# A nanobody against a plasmid maintenance system killer protein

The target, a plasmid maintenance system killer protein from unclassified Candidatus Hydrogenedentes: MHVEFANKTLREFYEDWKKVRRKWGNVVARKYVERINIIKSVRDFEELQLLPGLGVHKLIGDRKGSWAMKLTGQHRLIFSIQQEQFEIVLVEEVSKHYDG

The starting binder, a nanobody (VHH) of 118 residues: QVQLQESGGGLVQPGGSLRLSCIASGRTSSIFAVGWFRQVPGKERTFVSGISLSGGTTYYVNSVKGRFTISRDRAKNTVYLQMNSLKPEDTAVYYCAAMLPGKDWDYWGQGTQVTVSS

Here is the predicted structure of the unmutated complex.
Amino acid sequence: MHVEFANKTLREFYEDWKKVRRKWGNVVARKYVERINIIKSVRDFEELQLLPGLGVHKLIGDRKGSWAMKLTGQHRLIFSIQQEQFEIVLVEEVSKHYDG
Amino acid sequence: QVQLQESGGGLVQPGGSLRLSCIASGRTSSIFAVGWFRQVPGKERTFVSGISLSGGTTYYVNSVKGRFTISRDRAKNTVYLQMNSLKPEDTAVYYCAAMLPGKDWDYWGQGTQVTVSS
């Protein structure tokens, strides 16, 4: 799938994950790149949802219309699907999971 | 609210074939996808194949591409895994699982044993 970023910072973190690891730590920074690469590798959003271990799920409340996937036990990648001529994943946020 | 029952496992020689069935019951109209997983004793379950019931999208892990085919019979609420050219490394307990829209693989069957003699 085609991937866009909500802001330049999110794109920059993908392109140079070692630069961002002070902010997110090594594991989260690596998983961020890995998950975006997986999104790029699948044909469509239905295929992404079939992949196990990613924890792809729909968000409710304030983030209605957005989706999350697991980066770690405590961090999630927040994204949305935009439909033009093809599906575009918009990377919106790396969010901390509050379940303790 | 969704119950799954596997069948069709057994003993087969290398190069042989088996067809697994996953029959869904309960609130089956809410199912987004059905998938097959397998587990070797002492190891974690691993994904094998999945099918979306809305769009019919299929996915296969590389080790089974070209040998396994996932399909559905909507009228029977049944998903099949046709397993051809079976190898000893395919020996495992096979589980079917179901996913609701926007959720994960949350519903599971009890498993069926597949044994490919070496």

The site includes the target's helical residues E46, E47, Q49 and L50 and the loop that follows, placing acidic side chains beside a hydrophobic stretch, L50 to P52. Numbering is sequential along each chain, not an antibody scheme.

At the start, the binder's CDR2 hydrogen-bonds to target E46 through S52, S54, T57 and the backbone of G55, while its Y59 rests against target E47 and L51. F32 of CDR1 lies on target E46 and Q49. Framework residues F37 and F47 cover target P52, and W105 of CDR3 meets both that proline and target L50.

All structures and outcomes here are computed, and none has been checked by experiment. Each round tests a substitution on the reference, the best design so far.

## The CDR3 backbone and the target's helix

Round 1 grafts G to P at position 102 onto the starting design, which greatly loosens its predicted grip. The backbone of binder G102 hydrogen-bonds to that of target K58, whereas the proline variant cannot be placed reliably. Proline restricts the backbone and lacks an amide hydrogen, and either property could disturb CDR3.

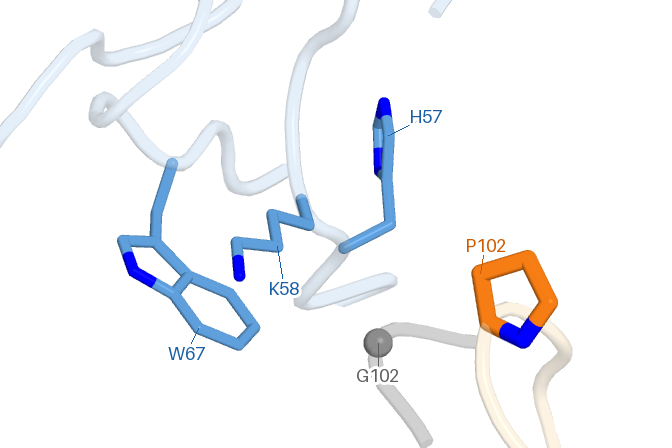
G to P at position 102, with the old residue in gray, the new one in orange and target H57, K58 and W67 in blue. Only one of the repeated predictions is pictured each time, with dashes for its possible hydrogen bonds; the discussion ignores those that don't recur across predictions.

Round 2 tries T to S at position 57, with essentially no effect on affinity expected. Serine keeps the hydrogen bond to target E46 but gives up threonine's packing against E46 and E47, suggesting that the methyl group is dispensable here. The starting design remains the reference.

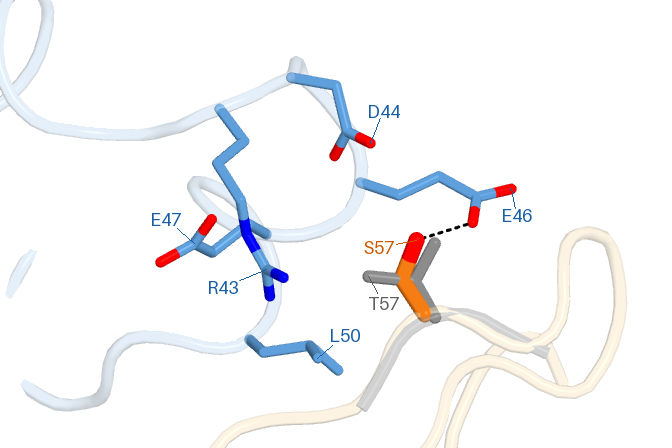
T to S at position 57, beside target D44, E46 and E47.

In round 3, changing A to G at position 33 seems to help predicted binding. Both versions of this CDR1 residue merely graze target L50. Elsewhere, binder M99 settles against L50, and binder G102 loses its backbone bond to target K58. Removing the methyl group may let the loops shift around the leucine. G33 is carried forward.

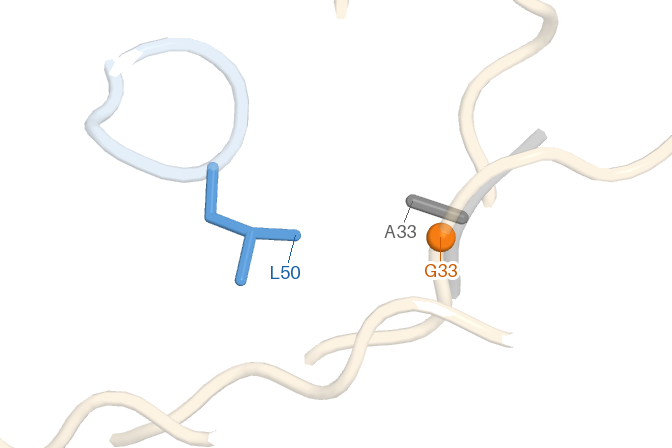
A to G at position 33, near target L50.

In round 4, per the model, Y to R at position 59 probably impairs recognition severely. Tyrosine lies against target E47 and L51, but with arginine no dependable complex emerges. Although a positive charge looks attractive beside a glutamate, a long, flexible chain may be a poor replacement for a ring.

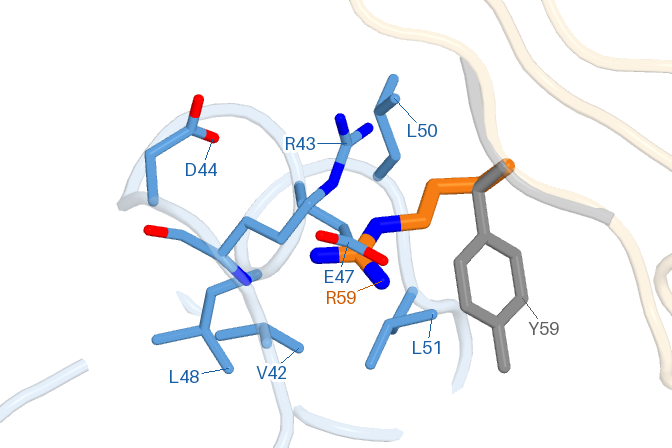
Y to R at position 59, overlaid on the reference pose near target D44, E47 and L51.

Round 5 puts F to E at position 32 into the reference and sharply weakens its modelled hold. Phenylalanine covers target E46 and Q49, and the variant finds no convincing placement. Glutamate plausibly both removes packing surface and repels E46.

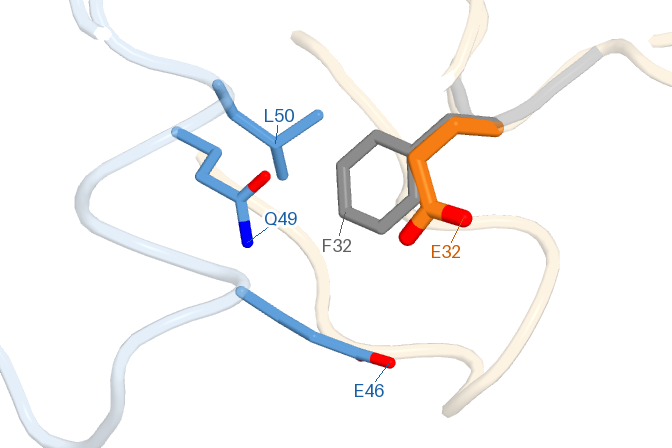
F to E at position 32, overlaid on the reference pose near target E46, Q49 and L50.

In round 6, the predicted effect on affinity of F to Y at position 32 is detrimental. Tyrosine preserves the packing on target E46 and Q49 and even adds a hydrogen bond to Q49. A new bond need not be a net gain: stripping water from the hydroxyl may cost more than the bond returns. F32 stays.

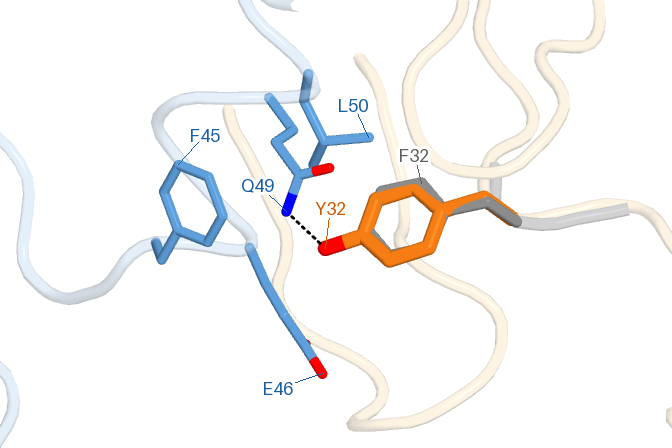
F to Y at position 32, beside target F45, E46, Q49 and L50.

## The CDR3 rim and the hydroxyls of CDR2

In round 7, changing K to M at position 103 seems to hurt predicted binding badly. This CDR3 lysine only brushes target V56, yet methionine leaves the binder's placement uncertain. So light a contact does not explain the loss, though the charge or polarity may matter.

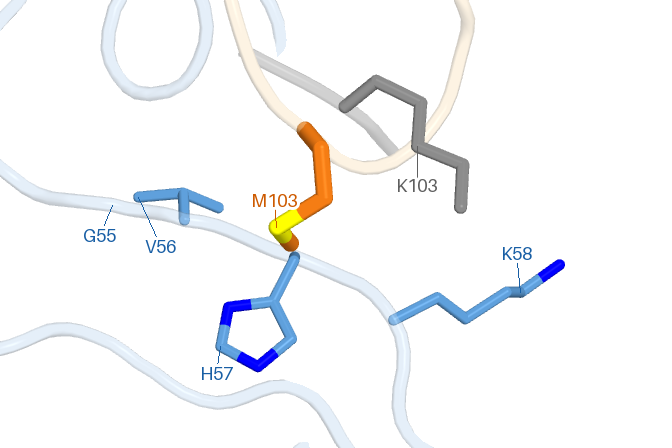
K to M at position 103, overlaid on the reference pose near target V56, H57 and K58.

Round 8 tests S to P at position 52, which by the model's account probably does great harm to recognition. Binder S52 sits against target E46 and hydrogen-bonds to it, and the variant yields no trustworthy pose. Proline removes the hydroxyl and may also distort the CDR2 turn around that glutamate.

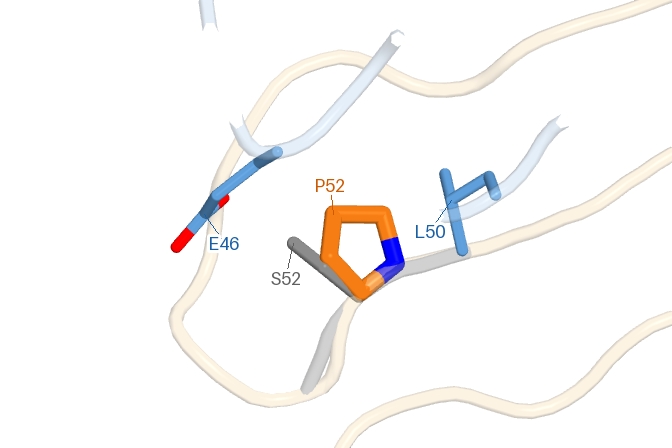
S to P at position 52, overlaid on the reference pose near target E46 and L50.

Round 9 grafts T to S at position 57 onto the reference, now carrying G33, and improves its predicted grip. Serine gives up threonine's packing on target E47, but keeps both the bond and the packing with E46 and adds a hydrogen bond to target D44. The same substitution is neutral in round 2, so G33 apparently changes what this hydroxyl can reach. S57 joins the reference.

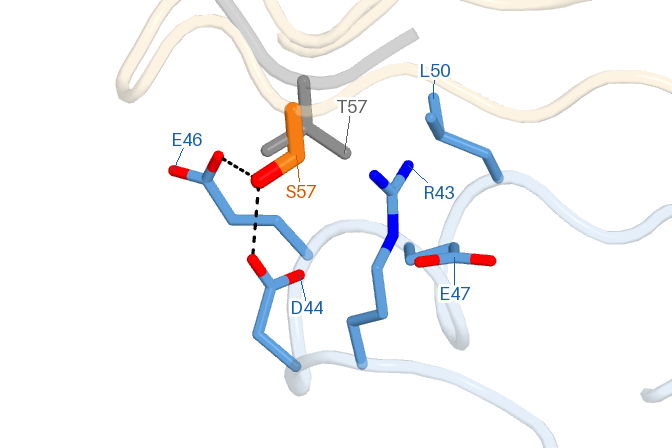
T to S at position 57, among target R43, D44, E46 and E47.

## CDR3 beside the target's loop

In round 10, the expected effect on affinity of D to R at position 104 is strongly detrimental. The aspartate makes only glancing contact with target G53, and the arginine variant has no reliable fit. The contacts offer little explanation, but reversing the charge next to binder K103 could unsettle CDR3.

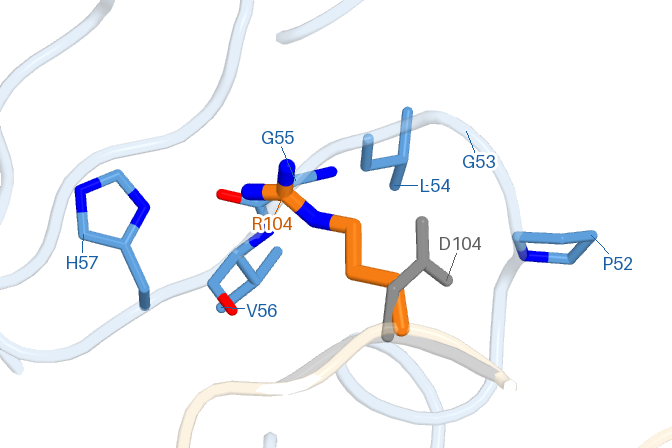
D to R at position 104, overlaid on the reference pose near target P52, G53 and V56.

In round 11, changing G to R at position 102 appears very damaging to computed binding. Glycine now skims target V56, H57 and W67, and arginine leaves the complex poorly defined. There may be no room for a long side chain.

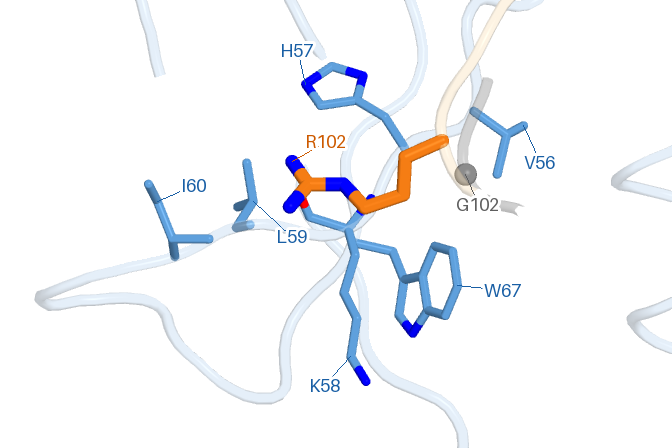
G to R at position 102, overlaid on the reference pose near target V56, H57, K58 and W67.

Round 12 revisits G to P at position 102, and per the model it probably impairs recognition drastically. Glycine's light contacts with target V56, H57 and W67 give way to an uncertain pose. The reference already lacks the bond to target K58, so losing that bond cannot be the cause this time.

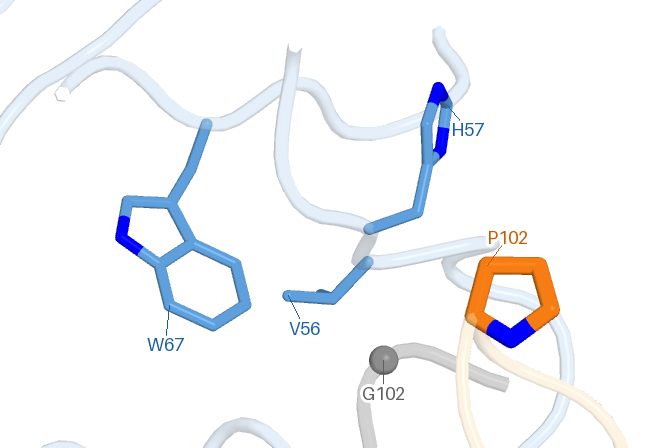
G to P at position 102, overlaid on the reference pose near target V56, H57 and W67.

Round 13 introduces G to D at position 102, which greatly loosens the predicted grip. Where glycine fits beside target V56, H57 and W67, aspartate gives no credible arrangement. Positive, negative and cyclic replacements all fare badly, suggesting that the loop depends on glycine's small size or backbone freedom. G102 stays.

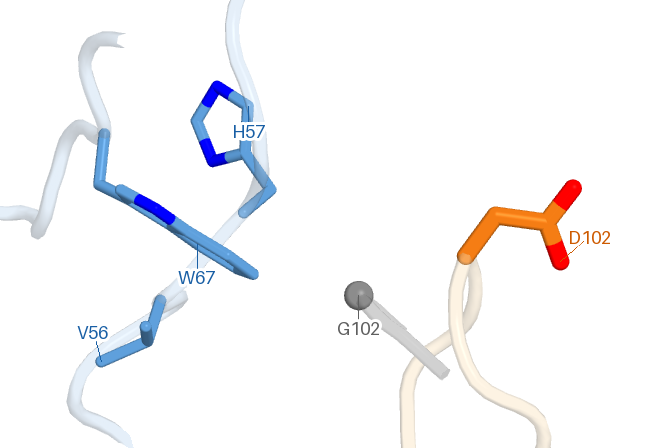
G to D at position 102, overlaid on the reference pose near target V56, H57 and W67.

## Around the acidic patch and the neighbouring leucines

In round 14, the computed effect on affinity of Y to H at position 59 is beneficial. Histidine retains tyrosine's packing on target E47 and L51 and adds a hydrogen bond to E47. Binder S57 also gains packing on E47, and binder T58 gains a hydrogen bond to target R43. Unlike arginine, histidine offers a donor within a compact ring, which may let CDR2 sit closer. H59 is carried forward.

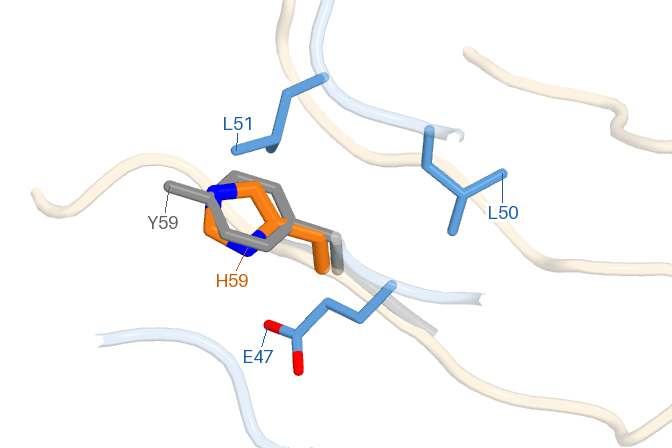
Y to H at position 59, beside target E47, L50 and L51.

In round 15, changing S to T at position 57 seems to hurt predicted binding. Threonine still bonds to target D44 and touches E47, but loses serine's bond and packing with target E46. Its methyl group, harmless in the starting design, may now turn the hydroxyl away. The reference keeps S57.

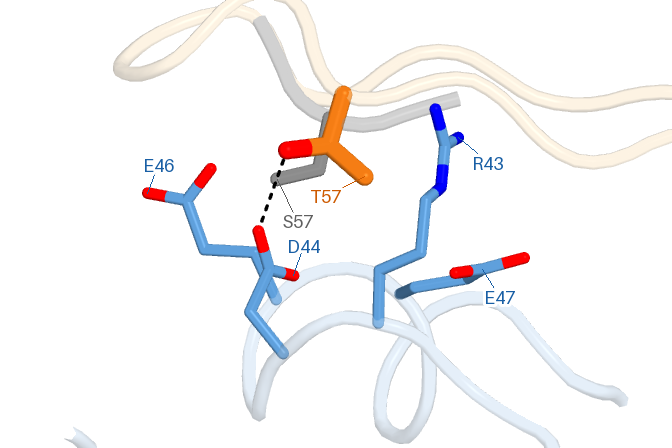
S to T at position 57, beside target R43, D44, E46 and E47.

In round 16, per the model, K to R at position 103 probably leaves recognition intact. Neither side chain touches the target consistently. Set beside the methionine result, this hints that a positive or strongly polar residue supports CDR3 indirectly. K103 is retained.

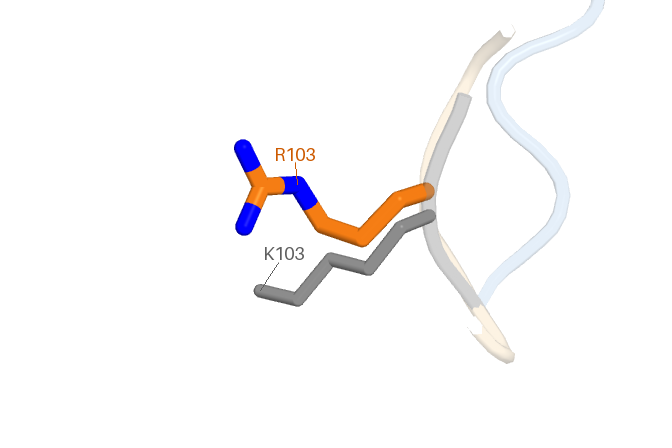
K to R at position 103, with no target residue near enough to draw.

Round 17 grafts T to I at position 58 onto the reference and leaves its predicted grip about the same. This CDR2 residue loses its side-chain hydrogen bond to target R43 but keeps the backbone one, so the hydroxyl probably contributes little. The substitution is not adopted.

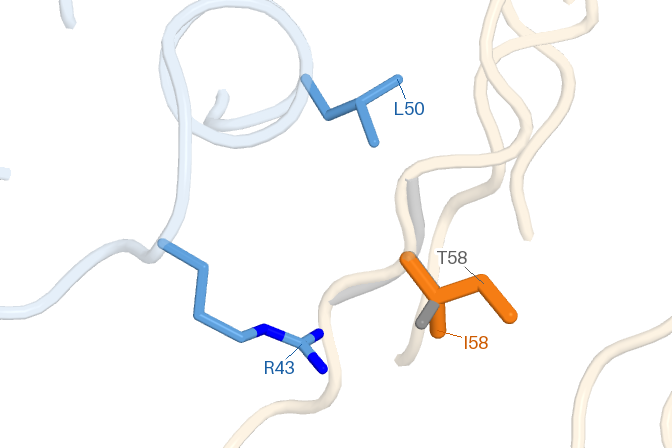
T to I at position 58, near target R43 and L50.

In round 18, the predicted effect on affinity of M to F at position 99 is severely detrimental. The CDR3 methionine nestles against target L50, whereas the phenylalanine variant cannot be positioned with confidence. Both are hydrophobic, so shape is the likely problem, with a rigid ring crowding a space that suits a flexible chain.

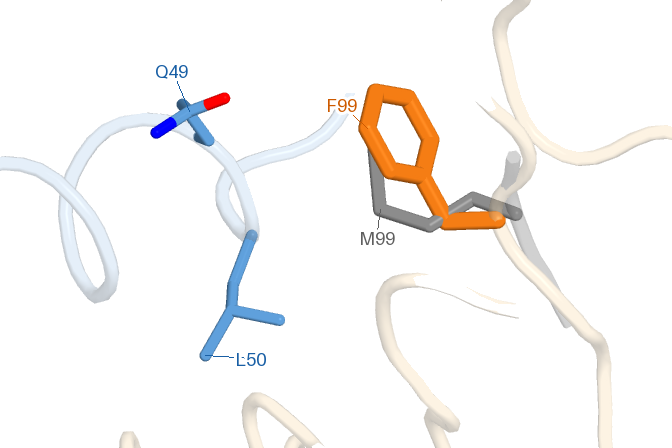
M to F at position 99, overlaid on the reference pose near target Q49 and L50.

## The whole interface

The best design combines A to G at position 33, T to S at position 57 and Y to H at position 59. It is predicted to bind far better than the start, although confidence in its modelled interface is only moderate.

Its sequence: QVQLQESGGGLVQPGGSLRLSCIASGRTSSIFGVGWFRQVPGKERTFVSGISLSGGSTHYVNSVKGRFTISRDRAKNTVYLQMNSLKPEDTAVYYCAAMLPGKDWDYWGQGTQVTVSS

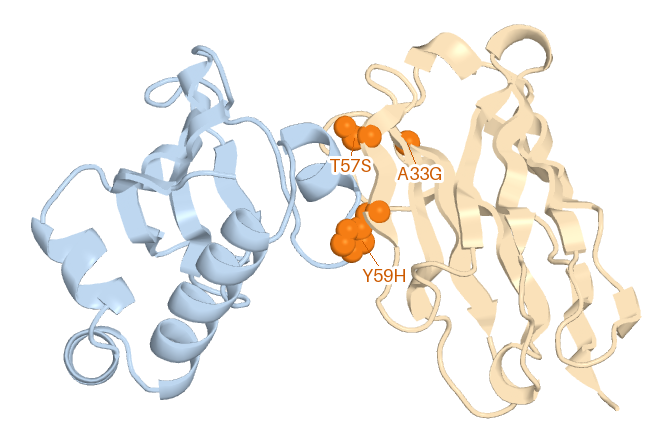
The final complex, with the target in pale blue, the binder in pale orange and the side chains that differ from the start as orange spheres.

The predictions favor compact hydrogen-bond donors facing the target's acidic patch. Binder S52, S54, S57 and the G55 backbone surround target E46, S57 also reaches target D44, and H59 engages target E47. Serine's advantage at position 57 appears only with glycine at 33, while position 58 accepts isoleucine and keeps its backbone bond to target R43.

For packing, they favor phenylalanine at binder position 32 and flexible methionine at 99, the latter against target L50. Binder F37, F47 and W105 cover target P52, though no round tests them. At the CDR3 rim, the preferences are glycine at 102, lysine or arginine at 103 and the original aspartate at 104, despite scant direct contact.

The predictions argue against proline at 52 or 102, arginine at 59, 102 or 104, aspartate at 102, glutamate or tyrosine at 32, methionine at 103 and phenylalanine at 99. Acidic as the site is, they favor small, well-placed polar groups over added arginines.